Side-chain substitutions in a minibinder against an AMP-binding enzyme C-terminal domain

The starting design was a helical minibinder of 93 residues, modelled with its first and fourth helices against the AMP-binding enzyme C-terminal domain-containing protein of a Peptococcaceae bacterium. All structures and effects on binding described here came from computational prediction, not from experiment.

Target sequence: MMQKKTPERALFNYRELEDYLLTYPSVADVAVLPDLAVGEEVIAYVVPVPGVFDPERLKAFFMKKLKSRNITGFIEYRDSLPRSNTGKLYIRRLLKAVVEEK

Starting design: LKRDKRILDEIERTFKKLLSLDPDSKEYKRDLKKLIRLMEEYAVGKPPLLSDMVDDIKRAVKNGASADEVSYMSFNLLHEIKKNFAALVAAAQ

Co-folded model of the target and the binder:
Amino acid sequence: MMQKKTPERALFNYRELEDYLLTYPSVADVAVLPDLAVGEEVIAYVVPVPGVFDPERLKAFFMKKLKSRNITGFIEYRDSLPRSNTGKLYIRRLLKAVVEEK
Amino acid sequence: LKRDKRILDEIERTFKKLLSLDPDSKEYKRDLKKLIRLMEEYAVGKPPLLSDMVDDIKRAVKNGASADEVSYMSFNLLHEIKKNFAALVAAAQ
């Protein structure tokens, strides 16, 4: 059975997953974080573009990338992400919201 | 396992508290030092990834990393610690 404690997994750049999801037309914003709940490795916090949007197709798009990297995860939808005027993510605000919801 | 669980619980409580503290406050600085000490304590006798990640956080703090960067690094380490603990529990079954 393959060990899952390698540095490569710990050093995985979540930016790759964010960039991938941003190529999908109905994704307006995204942030990817490790999931503190044991069982899933990542959660993508997605802000959808207003209008018609197919969550099943976006899920399939994401799962294809996750499968190619041999990791697990899911999408959680949000109305917005906490960003500065220059687009920088306020990571502590997002983490606080995520931890309080758990 | 009981000792590791107790340390893990304190890590999680301390990390959550830090997310609400003003990074310029004395309370933040005190609790950040506490968090690092707890993570070091957990990492004793564990795979070297954990102590390496603690060292990365300590280096980042020494080099003036922002509270956002430190929180992100700490969140990633907390994730790895929880995975390690779950594996220890599974091995003990």

The end of the binder's first helix and the following loop surrounded target R92, which formed hydrogen bonds with the backbone of binder L18, L19 and L21. The binder's fourth helix ran from target I91 and R92, across L33, P34 and L95, to the loop bearing L36 and V38. Binder K83 formed a salt bridge with target E41. Each variant was made from, and compared with, the best design up to that point, called the working design.

The first substitution, A86M, replaced a fourth-helix alanine that rested against target V38. It was computed to be favorable and entered the working design. Methionine kept the V38 contact, binder K83 also reached that valine, and binder S20 gained a hydrogen bond to target K96. A longer nonpolar side chain probably covered the valine more fully than a methyl group could.

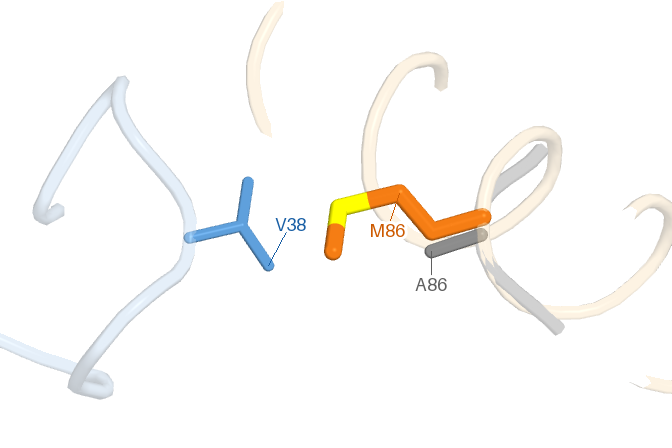
A86M beside target V38, with the old side chain in gray, the new one in orange and target residues in blue. In every panel, a dashed line is a polar contact in that particular model; only those that persist from model to model count as bonds in the text.

A67N altered an alanine early in the fourth helix that lay against target R92. The variant scored about level with the working design and was not kept. Asparagine only grazed R92, and the bond from binder S20 to target K96 disappeared, so the added amide seemed to find no useful partner.

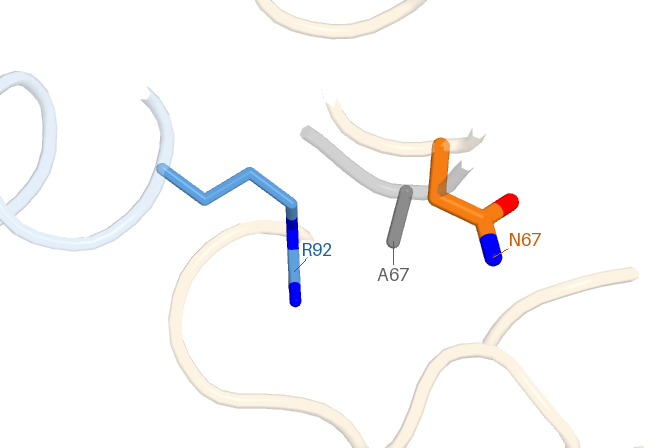
A67N shown with target R92.

In the first helix, S20N replaced the serine that was hydrogen-bonded to target K96. Predicted affinity was essentially unchanged, and serine stayed. Asparagine preserved the bond and also leaned on the lysine, while binder D68 bonded to the backbone of target I91. Either small polar residue apparently served here.

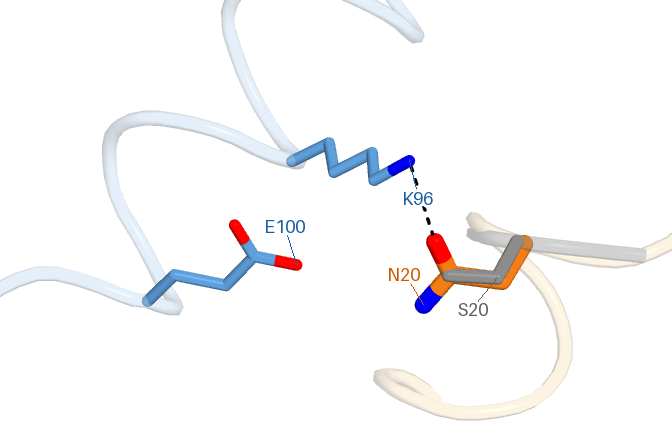
S20N with target K96 and E100.

The neighboring binder leucine, changed by L19Y, nestled among target R92, L95, K96 and V99 and bonded to R92 through its backbone. This variant was predicted to bind far more weakly. No reliable placement of the binder emerged, leaving no new contacts to interpret. A rigid ring with a polar hydroxyl may have fitted poorly where leucine had met the nonpolar side of the target helix.

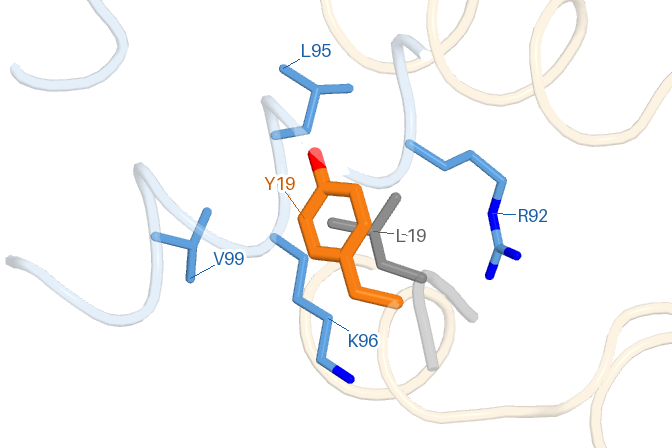
L19Y with target R92, L95, K96 and V99.

Y72R/L78Q changed two fourth-helix residues: the tyrosine lay across target Y14, L33 and I91, and the leucine met target L36. The predicted effect was negative. Arginine retained only I91, glutamine scarcely reached L36, and binder K82 shifted its packing from L36 to V38. Both substitutions put polar groups against largely hydrophobic surface, a plausible cost that could not be apportioned between them.

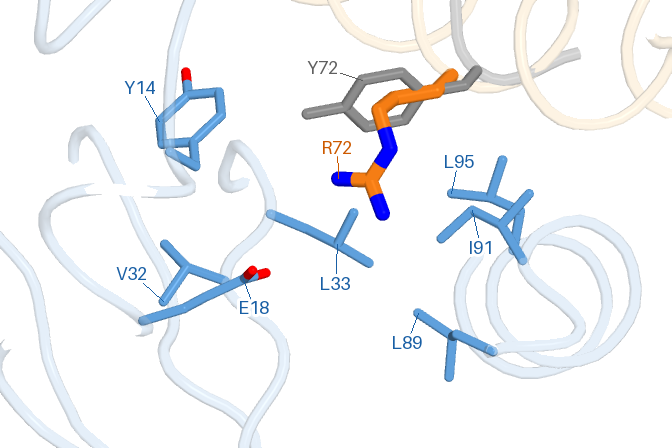
Y72R, one substitution of the pair, with target residues including Y14, L33 and I91.

H79Y replaced a fourth-helix histidine that touched target P34 and hydrogen-bonded to the backbone of D35. The substitution was expected to enhance affinity and joined A86M in the working design. Tyrosine gave up the hydrogen bond but spread along target P34, D35, L36 and V38. Broader coverage of this loop by the larger ring likely outweighed the lost polar interaction.

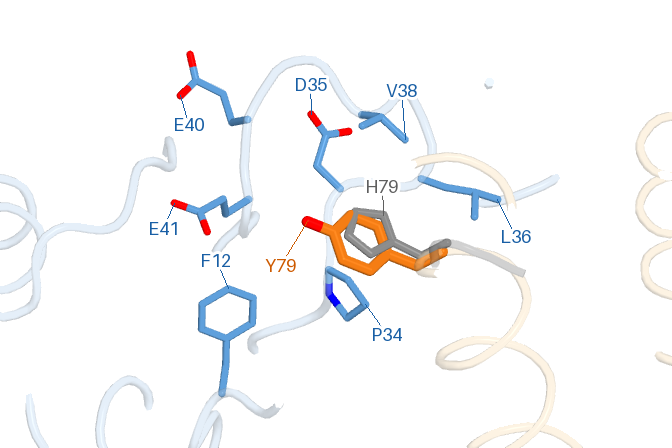
H79Y with target residues including P34, D35, L36 and V38.

Two turns earlier in the same helix, S71N changed a serine lying against target R92. It was computed to be strongly unfavorable. Asparagine made only marginal contact with target R92 and L95. Binder A67 and D68 stopped pressing on R92, and the backbone bond from binder L18 to it was lost. The pattern suggested a tight space in which even modest extra bulk disturbed the arginine's seating.

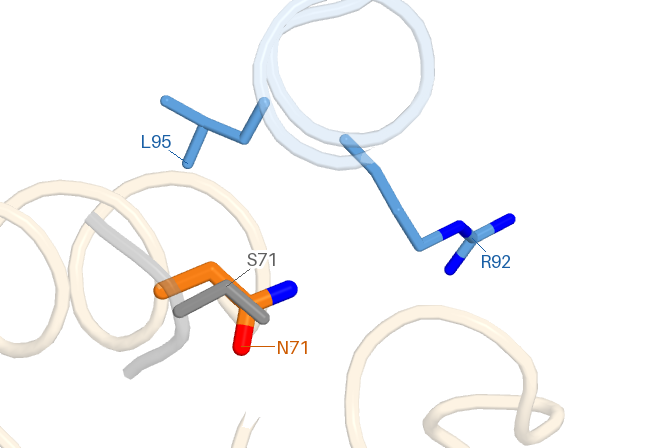
S71N with target R92 and L95.

P23I replaced the proline in the loop after the binder's first helix, another neighbor of target R92. The predicted effect was negligible, and proline was retained. Isoleucine merely brushed the arginine, and binder A67 lost its contact with it, implying that these particular contacts could loosen at little cost.

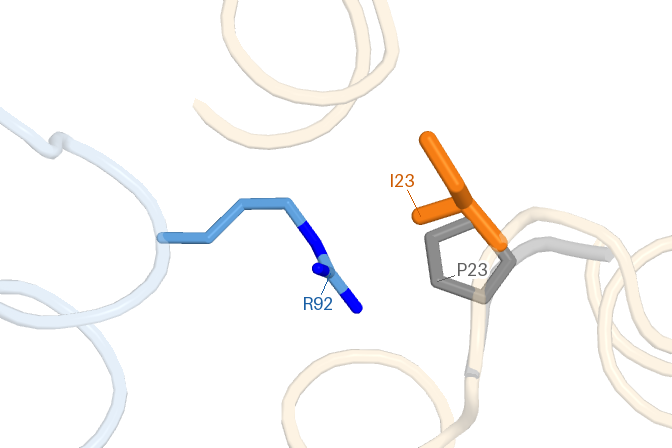
P23I beside target R92.

F75W enlarged the fourth-helix phenylalanine that sat among target L33, P34, L36, L95, V98 and V99. The variant scored neither above nor below the working design to any clear degree and was set aside. Tryptophan kept the hydrophobic contacts apart from L33 and added a hydrogen bond to the P34 backbone. Binder L19 no longer leaned on target R92, and binder S20 lost its bond to K96. The patch evidently accommodated a larger ring, with gains and losses perhaps cancelling.

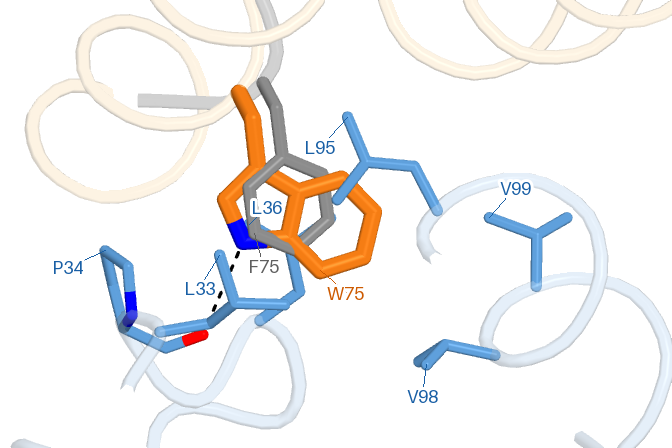
F75W among target L33, P34, L36, L95, V98 and V99.

L19F/F75H changed both the binder leucine and the binder phenylalanine that shared target L95 and V99. Together the substitutions were expected to reduce affinity sharply. F19 kept its backbone bond to target R92 but no longer rested against it, and H75 fell short of V98 and V99. New hydrogen bonds from binder D68 to the backbone of target I91 and R92 did not compensate. A ring at position 19, as in L19Y, or a smaller, more polar ring at 75 could have been responsible.

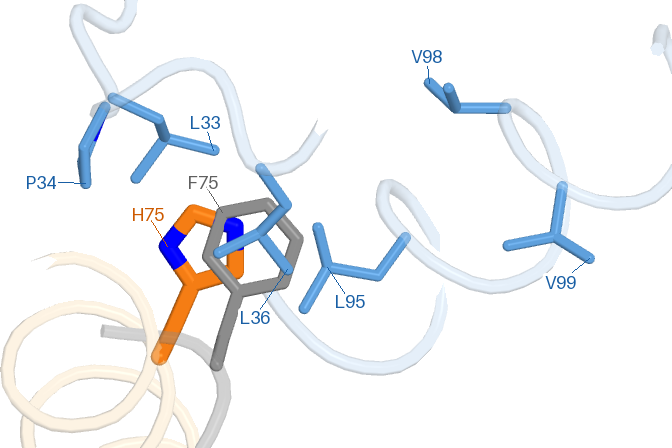
F75H, one substitution of the pair, with target L33, P34, L36, L95, V98 and V99.

L21R altered a binder loop residue whose only link to the target was a backbone hydrogen bond with R92. It was computed to be neutral, and leucine remained. Arginine made the same bond and added nothing, as was reasonable for an interaction that did not use the side chain.

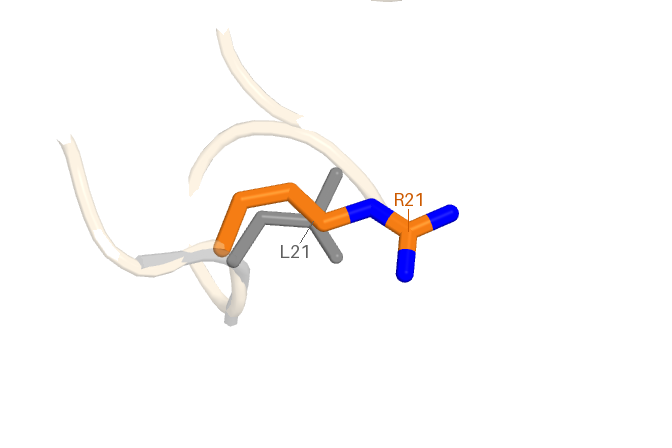
L21R, with no target residue near enough to be drawn.

E80A/M86F combined two fourth-helix changes, at a glutamate with no steady target contact and at the methionine against target V38. The variant was predicted to bind more tightly and became the working design. F86 stayed on V38, and A80 lightly touched target L11. In the binder's third helix, D52 and M53 gained contacts with target R9 and L11, respectively. Binder Y72 met target Y14, although binder L19 eased off R92. Removing the glutamate may have allowed a closer approach, and phenylalanine may have covered V38 better, but neither change was tested alone.

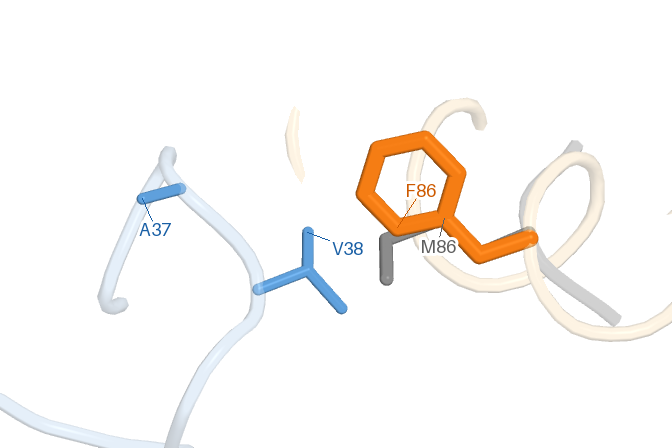
M86F, one substitution of the pair, with target A37 and V38.

P23N returned to the binder's loop proline beside target R92. This variant scored below the working design. Asparagine hardly reached R92, and binder N76 lost contact with target Y14. Since isoleucine had loosened the same R92 contact without penalty, the contacts offered no clear explanation, though a polar or more flexible residue may have suited the loop less well.

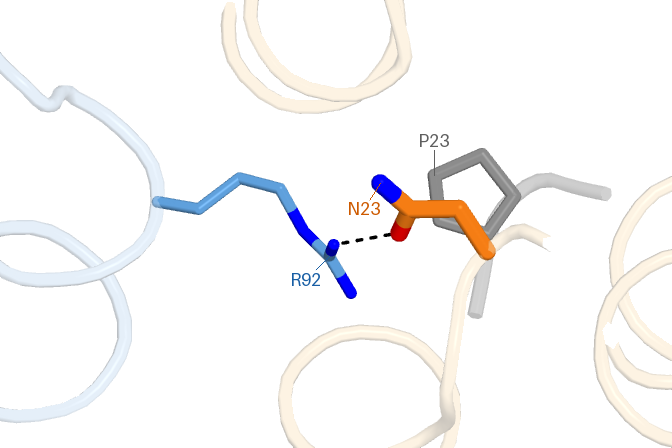
P23N beside target R92.

F86H exchanged the binder phenylalanine on target V38 for another ring. The predicted effect was strongly negative. Histidine still touched V38, but binder L49 and D52 parted from target R9, and binder M53 from L11. Taken with the earlier results for methionine and phenylalanine, this suggested that the position needed hydrophobic bulk, which perhaps also steadied the third helix against the target.

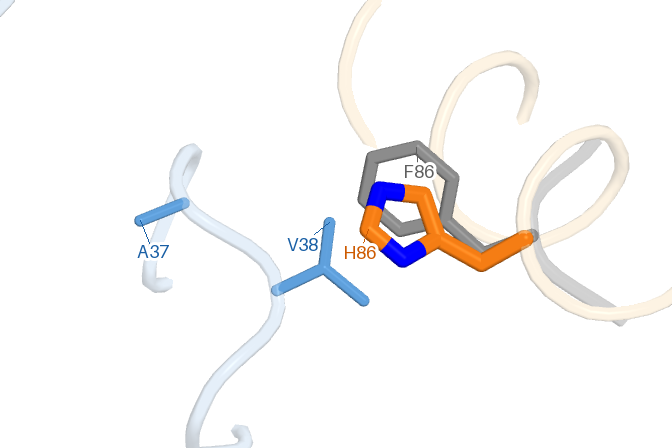
F86H with target A37 and V38.

Within that third helix, D52F replaced an aspartate lying against target R9. The variant was predicted to bind more weakly. Phenylalanine found no stable partner, and contacts were lost between binder M53 and target L11 and from binder Y72 and N76 to target Y14. A small acidic group probably complemented the arginine better than a bulky neutral ring.

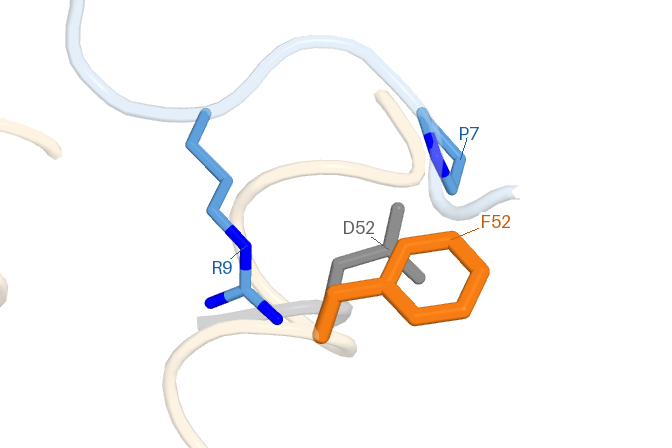
D52F with target P7 and R9.

K82Y changed a fourth-helix lysine that lay along target L36 and V38 and hydrogen-bonded to the L36 backbone. A large reduction in affinity was expected. Tyrosine touched only L36 and made no such bond. Binder L19 regained target R92 but lost V99, while binder L49 and D52 left target R9. Lysine seemed to suit this loop by pairing a flexible hydrocarbon stem with an amino group able to reach a backbone carbonyl.

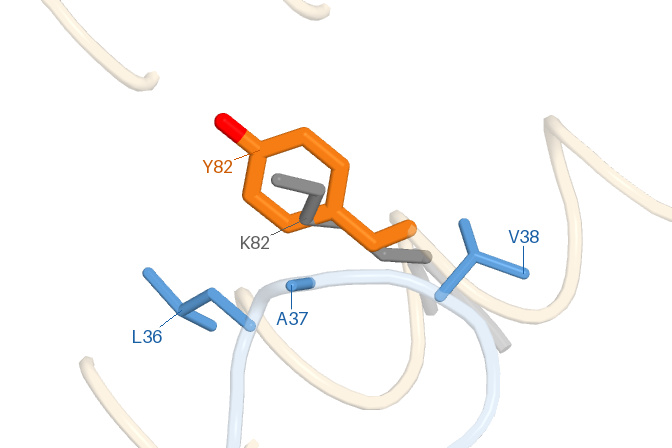
K82Y with target L36, A37 and V38.

The best design overall was the one reached with E80A/M86F, which differed from the start by H79Y/E80A/A86F. It scored far above the starting design, and its interface was predicted with confidence.

Final design: LKRDKRILDEIERTFKKLLSLDPDSKEYKRDLKKLIRLMEEYAVGKPPLLSDMVDDIKRAVKNGASADEVSYMSFNLLYAIKKNFFALVAAAQ

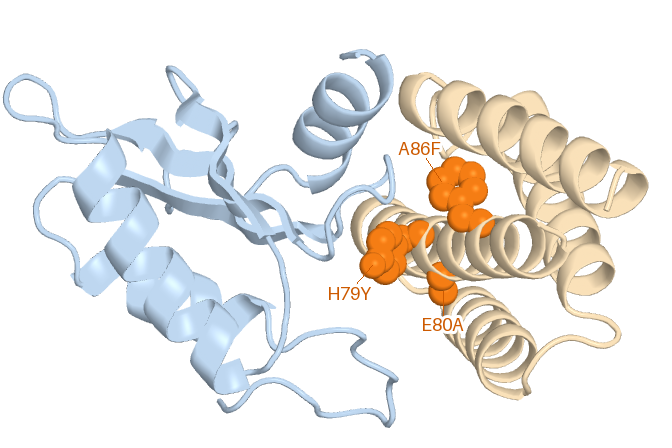
The final complex, with the target in pale blue, the binder in pale orange and side chains that differ from the start as orange spheres.

The predictions favored a binder whose fourth helix presented a broad, largely hydrophobic face. This meant tyrosine at 79 along the target loop from P34 to V38, methionine or phenylalanine at 86 on V38, and a large aromatic residue at 75 between target L36 and L95. Binder Y72 and L78 were better kept than jointly made polar, and alanine at 80 was supported only in combination with F86. At the other end, the predictions favored leucine at binder position 19 and a small serine at 71, preserving the backbone hydrogen bonds to target R92.

Charged binder residues fitted where they had partners, notably K82 at the backbone of target L36 and D52 beside target R9. The final model also held salt bridges from binder D56 to target R9 and from binder K83 to target E41, though neither position was varied. Binder positions 20, 21 and 67 tolerated the substitutions tried, and 23 accepted isoleucine but not asparagine. The predictions argued against added bulk at 71, aromatic replacements at 19, 52 and 82, and histidine at 86.